# Nanobody mutants against an ArsR/SmtB family transcription factor

Target, from Eubacteriales: MRLEPCGFIICKKERKGAGHYFGRALSINHQMNHQKEHHCPCDPKFVPAMADFFRVLGDPTRIRLIAILHEQETCVTELAERLRMTQSAVSHQLNILKAHKIVAQRRVGRQIFYSLPEQNIWPIIETGLSHLAEK

Starting nanobody, numbered sequentially: QVQLQESGGGLVQAGGSLRLSCAASGRTLSRFLNGWFRQAPGKEREFVAAIGVSSGSTNYADSVKGRFTISRDNAKNTVYLQMNSLKPEDTAVYYCAALALDDDGDFAYYWGQGTQVTVSS

Structure prediction before any mutation:
Amino acid sequence: MRLEPCGFIICKKERKGAGHYFGRALSINHQMNHQKEHHCPCDPKFVPAMADFFRVLGDPTRIRLIAILHEQETCVTELAERLRMTQSAVSHQLNILKAHKIVAQRRVGRQIFYSLPEQNIWPIIETGLSHLAEK
Amino acid sequence: QVQLQESGGGLVQAGGSLRLSCAASGRTLSRFLNGWFRQAPGKEREFVAAIGVSSGSTNYADSVKGRFTISRDNAKNTVYLQMNSLKPEDTAVYYCAALALDDDGDFAYYWGQGTQVTVSS
């Protein structure tokens, strides 16, 4: 419990299911009576997760949003004006970014502001810009 | 709007050194990329060096690696290009550049006026 004993974990699937995850560790582990050795079956698969992360970044509108938010915290209305998009379309893109924890949201009364978190993915974008700027 | 002013150009003998400066006025230097380009007579403008504002990572054209160093002083809103072991083929007008967002949320280069560097044999 204090450490992460793999043979005893209930993995969450980011849903409201009661402890449902790839729960093979839950049901298989009753046969192993000594130390479970090394890893949790619930650990994420990083290559697919990285591919999904880059797929989210591989969109011109989302890159523009990230760049604007890197300059300053900005509300949906202003983002929509600057990108010449509807507020609905901008909100949809921001929800995608928020779901991947790329942007942060802050409510002020009726307005919703977006920003990049303190630790954010901007260095990845900057590396891409640097590579392209060499040409 | 970013406005950029280069200084430090001039005439120098081969093997010599110069330090170029690029000062931003009005607005601060970009939070994206700062860099140097150069253009020799009759040639296209070419990349020389860039520095990432967030990472501090530097990048150089192959022709200047090991001889030129880009650096940035955030407090002074100034980017520098230290040019050592200069060669006649380094003769060009050197332009400071800042990569910044335009009104459409795209990246665009903003350019200084340029400073002449002439390297004599």
């Amino acid at each position: 419990m204090r450490l992460e004993p793999c043979g005893f974990i209930i993995c969450k699937k980011e849903r409201k299911g009661a402890g449902h995850y790839f729960g093979r560790a839950l049901s298989i582990n009753h046969q192993m009576n000594h130390q479970k050795e090394h890893h949790c079956p619930c650990d994420p698969k990083f290559v697919p997760a990285m591919a999904d992360f880059f797929r989210v970044l591989g969109d011109p509108t989302r890159i523009r949003l990230i760049a604007i938010l890197h300059e300053q915290e900005t509300c949906v209305t202003e983002l929509a004006e600057r990108l010449r998009m509807t507020q609905s379309a901008v909100s949809h893109q921001l929800n995608i970014l928020k779901a991947h924890k790329i942007v942060a949201q802050r409510r002020v009364g009726r307005q919703i502001f977006y920003s990049l978190p303190e630790q954010n993915i901007w260095p990845i974008i900057e590396t891409g810009l640097s590579h392209l700027a060499e040409k | 709007q970013v406005q950029l002013q280069e200084s430090g150009g001039g005439l120098v003998q081969a093997g010599g050194s110069l330090r170029l400066s690029c000062a931003a006025s009005g607005r601060t230097l970009s939070r994206f990329l700062n860099g140097w380009f150069r253009q020799a007579p009759g040639k296209e403008r070419e990349f020389v060096a860039a520095i990432g504002v967030s990472s501090g990572s530097t990048n150089y054209a192959d022709s200047v690696k090991g001889r030129f160093t880009i650096s940035r002083d955030n407090a002074k809103n100034t980017v520098y290009l230290q040019m050592n072991s200069l060669k006649p083929e380094d003769t060009a007008v050197y332009y400071c550049a800042a990569l910044a967002l335009d009104d459409d949320g795209d990246f665009a280069y903003y350019w200084g006026q340029g400073t002449q560097v002439t390297v004599s044999s």

All structures and effects on binding here are computed predictions, not measurements.

## p.Gly52Ala and p.Phe107His

If the working design, initially the starting nanobody, acquires both mutations, which way does predicted binding move?

Prediction: Downward, most likely. In CDR2, Gly52 grazes target Glu126; in CDR3, Phe107 rests against target Ala67, Trp122 and Leu129. The mutant has no reliable pose. Polar histidine may suit that hydrophobic patch poorly, but neither mutation is isolated.

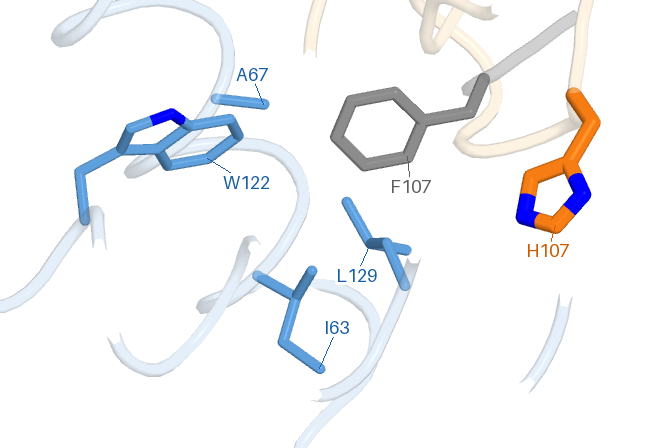
p.Phe107His (old side chain gray, new orange) with target Ile63, Ala67, Trp122 and Leu129 (blue). In every panel, a dashed line is a polar contact in that particular model; a bond that most other predictions lack is treated as absent in the text.

## p.Leu99Gly

Should I expect p.Leu99Gly to boost binding?

Prediction: No, expect a decline. CDR3's Leu99 lies against target Leu129. Glycine removes that hydrophobic side chain and may loosen the loop, though the mutant's placement is uncertain.

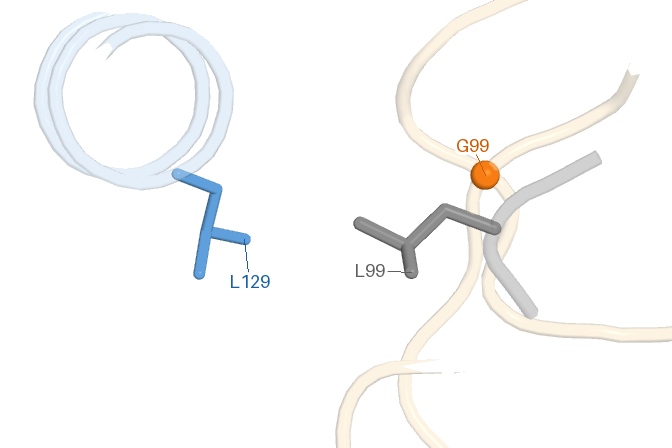
p.Leu99Gly with target Leu129.

## p.Asn59His

Is the p.Asn59His mutant predicted to bind more tightly or more loosely than the working design?

Prediction: Neither; about as well. CDR2's Asn59 hydrogen-bonds to target Glu134. Histidine still touches Glu134 but bonds to target Ser130 instead, apparently an even trade.

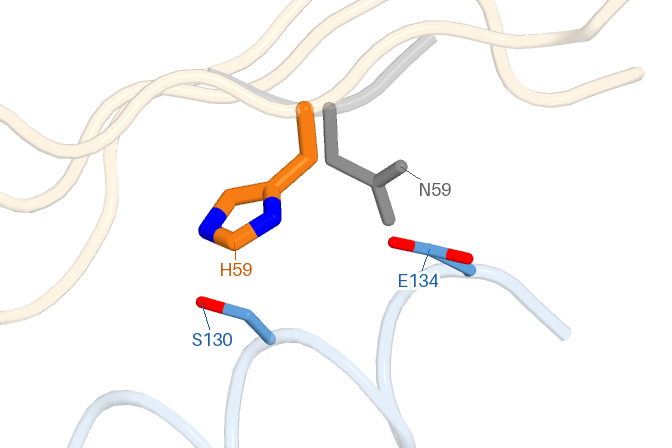
p.Asn59His with target Ser130 and Glu134.

## p.Asp102Trp

Where would p.Asp102Trp take predicted binding?

Prediction: Probably nowhere. CDR3's Asp102 makes a backbone hydrogen bond to target Arg82, which tryptophan only brushes. Binder Asp103 takes over that bond, while binder Asp104 gains a backbone bond to target Arg64 and loses its salt bridge to target Arg84. These changes may cancel.

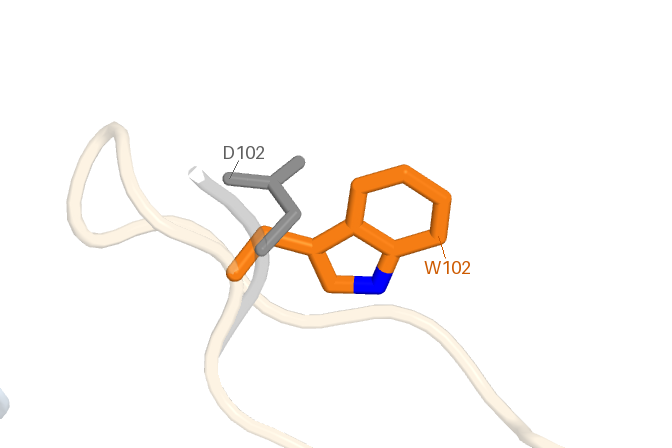
p.Asp102Trp, with no target residue near enough to draw.

## p.Leu33Ser

Should I expect stronger binding from p.Leu33Ser?

Prediction: No, weaker binding is likely. CDR1's Leu33 sits against Leu129 and Ser130 on a target helix. Small, polar serine presumably covers this surface poorly; no dependable pose emerges.

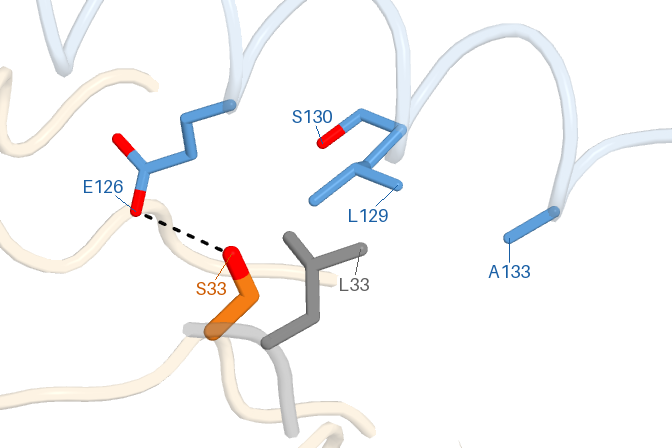
p.Leu33Ser with target Glu126, Leu129, Ser130 and Ala133.

## p.Ser55Gly and p.Gly105Ile

Does this double mutant bind more tightly or more loosely in the model?

Prediction: More loosely. CDR2's Ser55 hydrogen-bonds to target Glu126 through backbone and side chain, and CDR3's Gly105 skims target Arg64, Ile68, Arg82 and Leu83. Losing the hydroxyl or crowding the glycine's space could be responsible; the mutant's pose is unresolved.

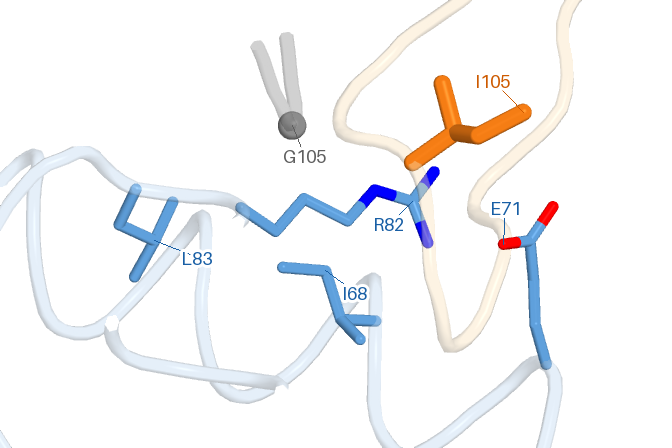
p.Gly105Ile laid onto the earlier design's pose, with target Ile68, Glu71, Arg82 and Leu83.

## p.Phe32Trp and p.Ser54Glu

Suppose the working design acquires this pair: which way does predicted binding go?

Prediction: It probably stays flat. CDR1's Phe32 contacts target His70, Glu71 and Trp122; tryptophan gives up His70. In CDR2, glutamate keeps Ser54's backbone bond to target Glu126 and reaches His70 and Trp122. Binder Arg27 gains a salt bridge to Glu71. Gains and losses seem to balance.

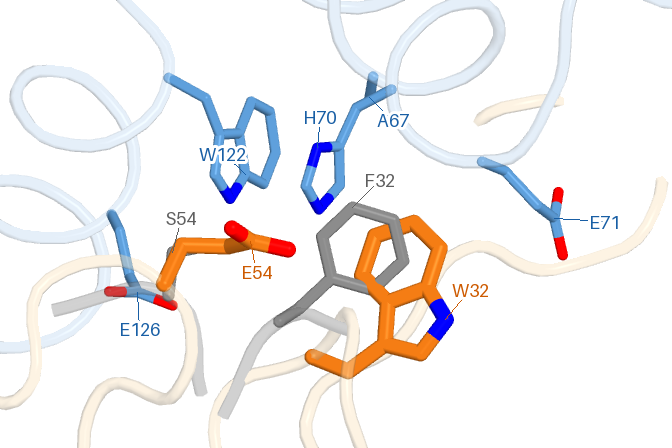
p.Phe32Trp and p.Ser54Glu with target His70, Glu71, Trp122 and Glu126.

## p.Gly52Glu

Should I expect p.Gly52Glu to improve binding?

Prediction: No, expect little change. Glutamate adds bulk and like charge where CDR2's Gly52 grazes target Glu126. The mutant's pose is uncertain, so contacts cannot explain this tolerance.

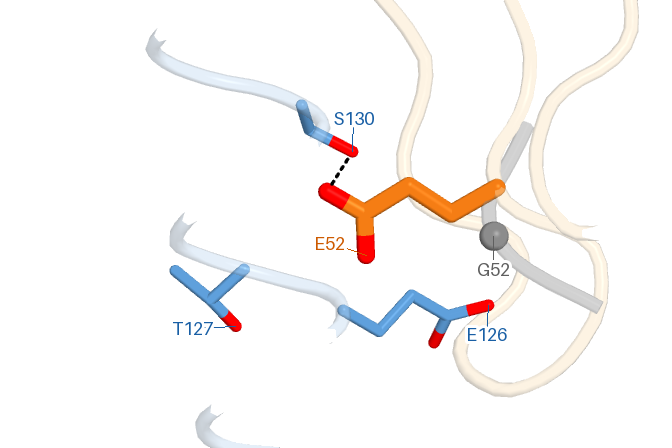
p.Gly52Glu with target Glu126, Thr127 and Ser130.

## p.Leu101Tyr

Would you tell me whether p.Leu101Tyr tightens or loosens predicted binding?

Prediction: It loosens it. CDR3's Leu101 nestles against Ala67, Ile68 and Glu71 on a target helix. Tyrosine may be too large or polar here, although no trustworthy pose confirms that.

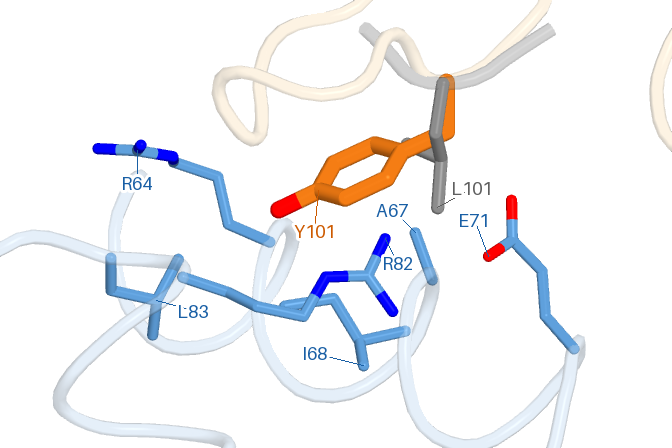
p.Leu101Tyr with target Ala67, Ile68 and Glu71.

## p.Ser54Gln

With p.Ser54Gln in the working design, how would predicted binding move?

Prediction: Hardly at all. Glutamine keeps this CDR2 position's backbone bond to target Glu126, adding a hydrogen bond to target His70 and contact with Trp122. The shared backbone bond may matter more than the side chain.

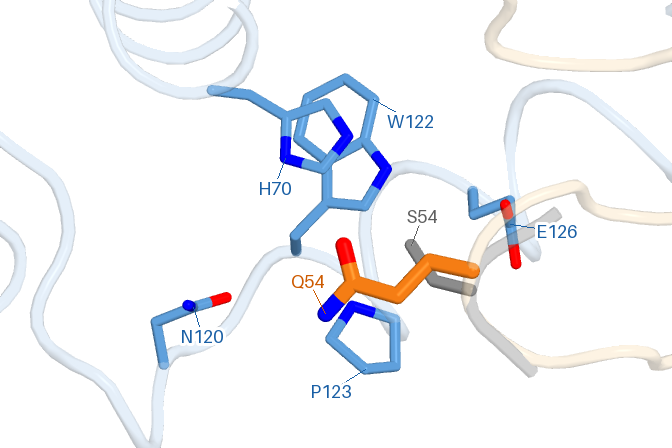
p.Ser54Gln with target His70, Trp122 and Glu126.

## p.Asp106Tyr

Should I expect a boost from p.Asp106Tyr?

Prediction: Yes, a large one is likely. CDR3's Asp106 forms a salt bridge with target Arg64. Tyrosine lies against that arginine instead, and the backbones of binder Asp104 and Gly105 now bond to it. Binder Phe47 gains target Ala133, while binder Asn59 loses its Glu134 bond and Phe107 leaves target Trp122. An aromatic ring with nearby backbone bonds plausibly holds arginine better than an exposed charge pair does. This mutant becomes the working design.

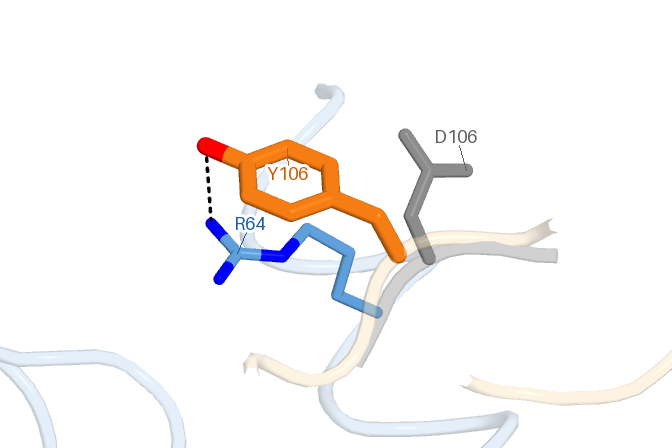
p.Asp106Tyr with target Arg64.

## p.Leu101Arg

Is the p.Leu101Arg mutant predicted to bind more tightly or more loosely than the working design?

Prediction: Far more loosely. Arginine replaces the CDR3 leucine contacting target Ala67, Ile68 and Glu71, and no reliable pose results. Like tyrosine, it is larger and more polar, suggesting that this spot prefers a compact hydrophobe.

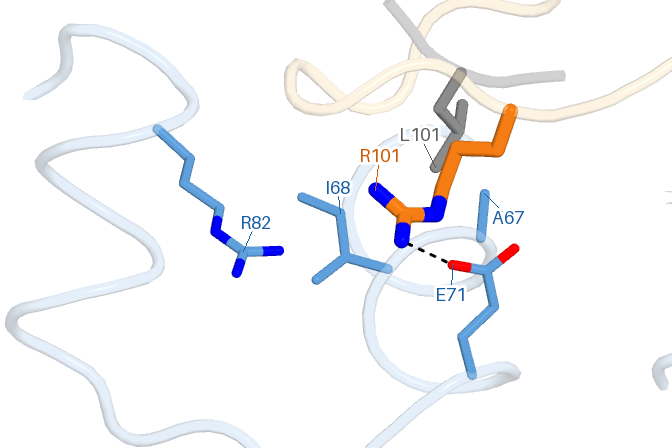
p.Leu101Arg with target Ala67, Ile68, Glu71 and Arg82.

## p.Asp104Trp

If the working design acquires p.Asp104Trp, which way does predicted binding move?

Prediction: Upward, most likely. Tryptophan keeps this CDR3 position's backbone bond to target Arg64 and replaces the salt bridge to Arg84, in a target loop, with packing. Its broad ring probably suits arginine's flat, charged end. The mutation joins p.Asp106Tyr in the working design.

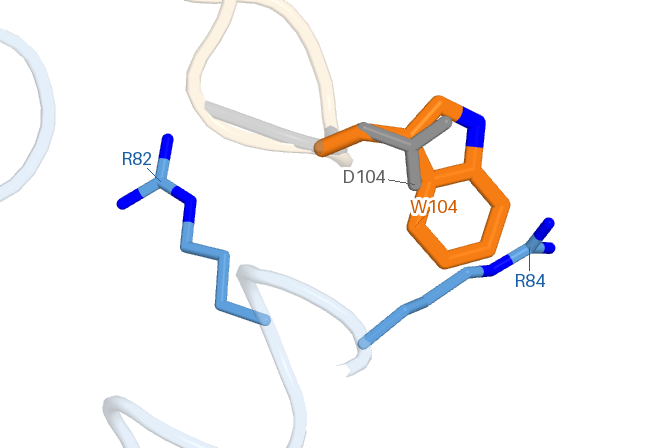
p.Asp104Trp with target Arg82 and Arg84.

## p.Ser55Thr and p.Leu99Ile

Should I expect this pair to strengthen binding?

Prediction: No, expect a steep decline. In CDR2, threonine keeps Ser55's bonds to target Glu126 and adds packing there and on Pro123. In CDR3, isoleucine loses Leu99's contact with target Leu129, merely grazing Ala133. The pose shifts: binder Arg31 and Phe32 leave target His70, and Phe32 meets Glu126 and Leu129. Either branched side chain could be the cause.

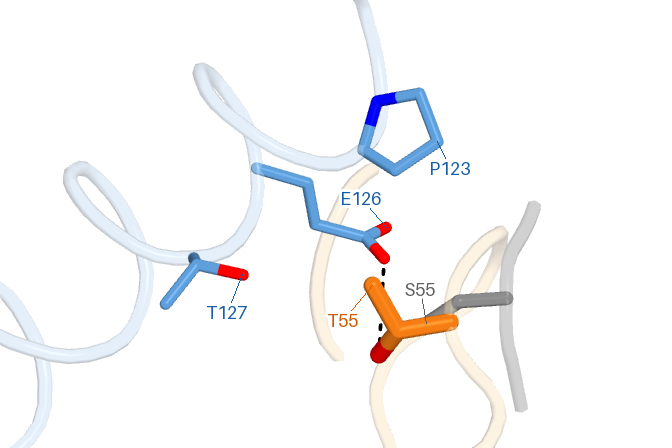
p.Ser55Thr with target Pro123, Glu126 and Thr127.

## p.Leu33Ile and p.Ala50Gln

Does the model have this mutant binding more tightly or more loosely than the working design?

Prediction: More tightly. In CDR1, isoleucine preserves Leu33's contacts with target Leu129 and Ser130. CDR2's Ala50 has no consistent contact, whereas glutamine hydrogen-bonds to Ser130's backbone. Binder Phe32 gains Leu129, framework Phe37 gains target Glu134, and Phe47 moves from target Ala133 and Glu134 to Lys135. Binder Arg31 loses its bond to target His70. The new glutamine bond may help, but neither mutation is tested alone. Both are carried forward.

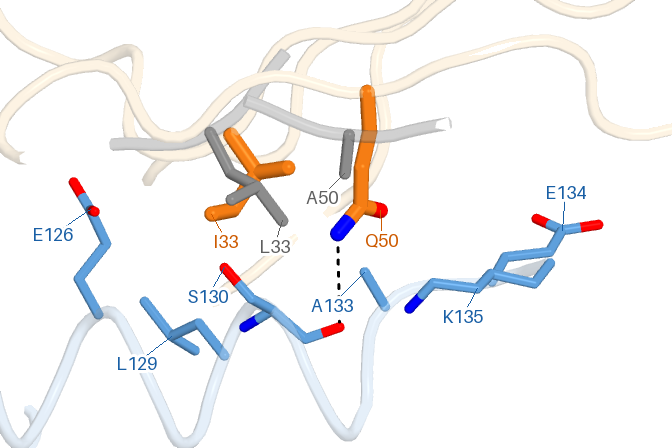
p.Leu33Ile and p.Ala50Gln with target Leu129, Ser130, Glu134 and Lys135.

## What the target wants

The best design carries p.Leu33Ile, p.Ala50Gln, p.Asp104Trp and p.Asp106Tyr, and is predicted to bind far better than the starting nanobody, with a confidently modelled interface.

Its sequence: QVQLQESGGGLVQAGGSLRLSCAASGRTLSRFINGWFRQAPGKEREFVAQIGVSSGSTNYADSVKGRFTISRDNAKNTVYLQMNSLKPEDTAVYYCAALALDDWGYFAYYWGQGTQVTVSS

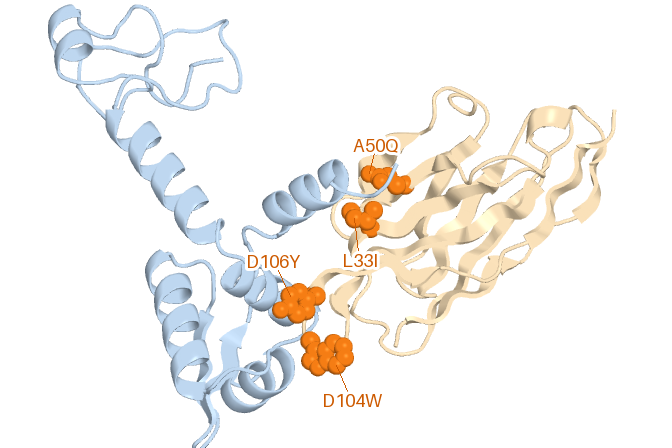
The final complex, target pale blue and binder pale orange, with mutated side chains as orange spheres.

The predictions favor aromatics over aspartate at binder positions 104 and 106, facing target Arg84 and Arg64. Along the target's helices, they favor hydrophobic binder residues: Leu101 against Ala67 and Ile68, and Ile33, Leu99 and Phe107 around Leu129. Binder residues 53 to 55 hold target Glu126 through backbone bonds, aided by Ser55's hydroxyl, while Gln50 reaches target Ser130.

Binder positions 54, 59 and 102 accept the larger residues tried without predicted gain. The predictions argue against serine at 33, glycine at 99, and bulky polar or charged residues at 101. Keeping Ser55, Gly105 and Phe107 looks prudent, though they are changed only in double mutants.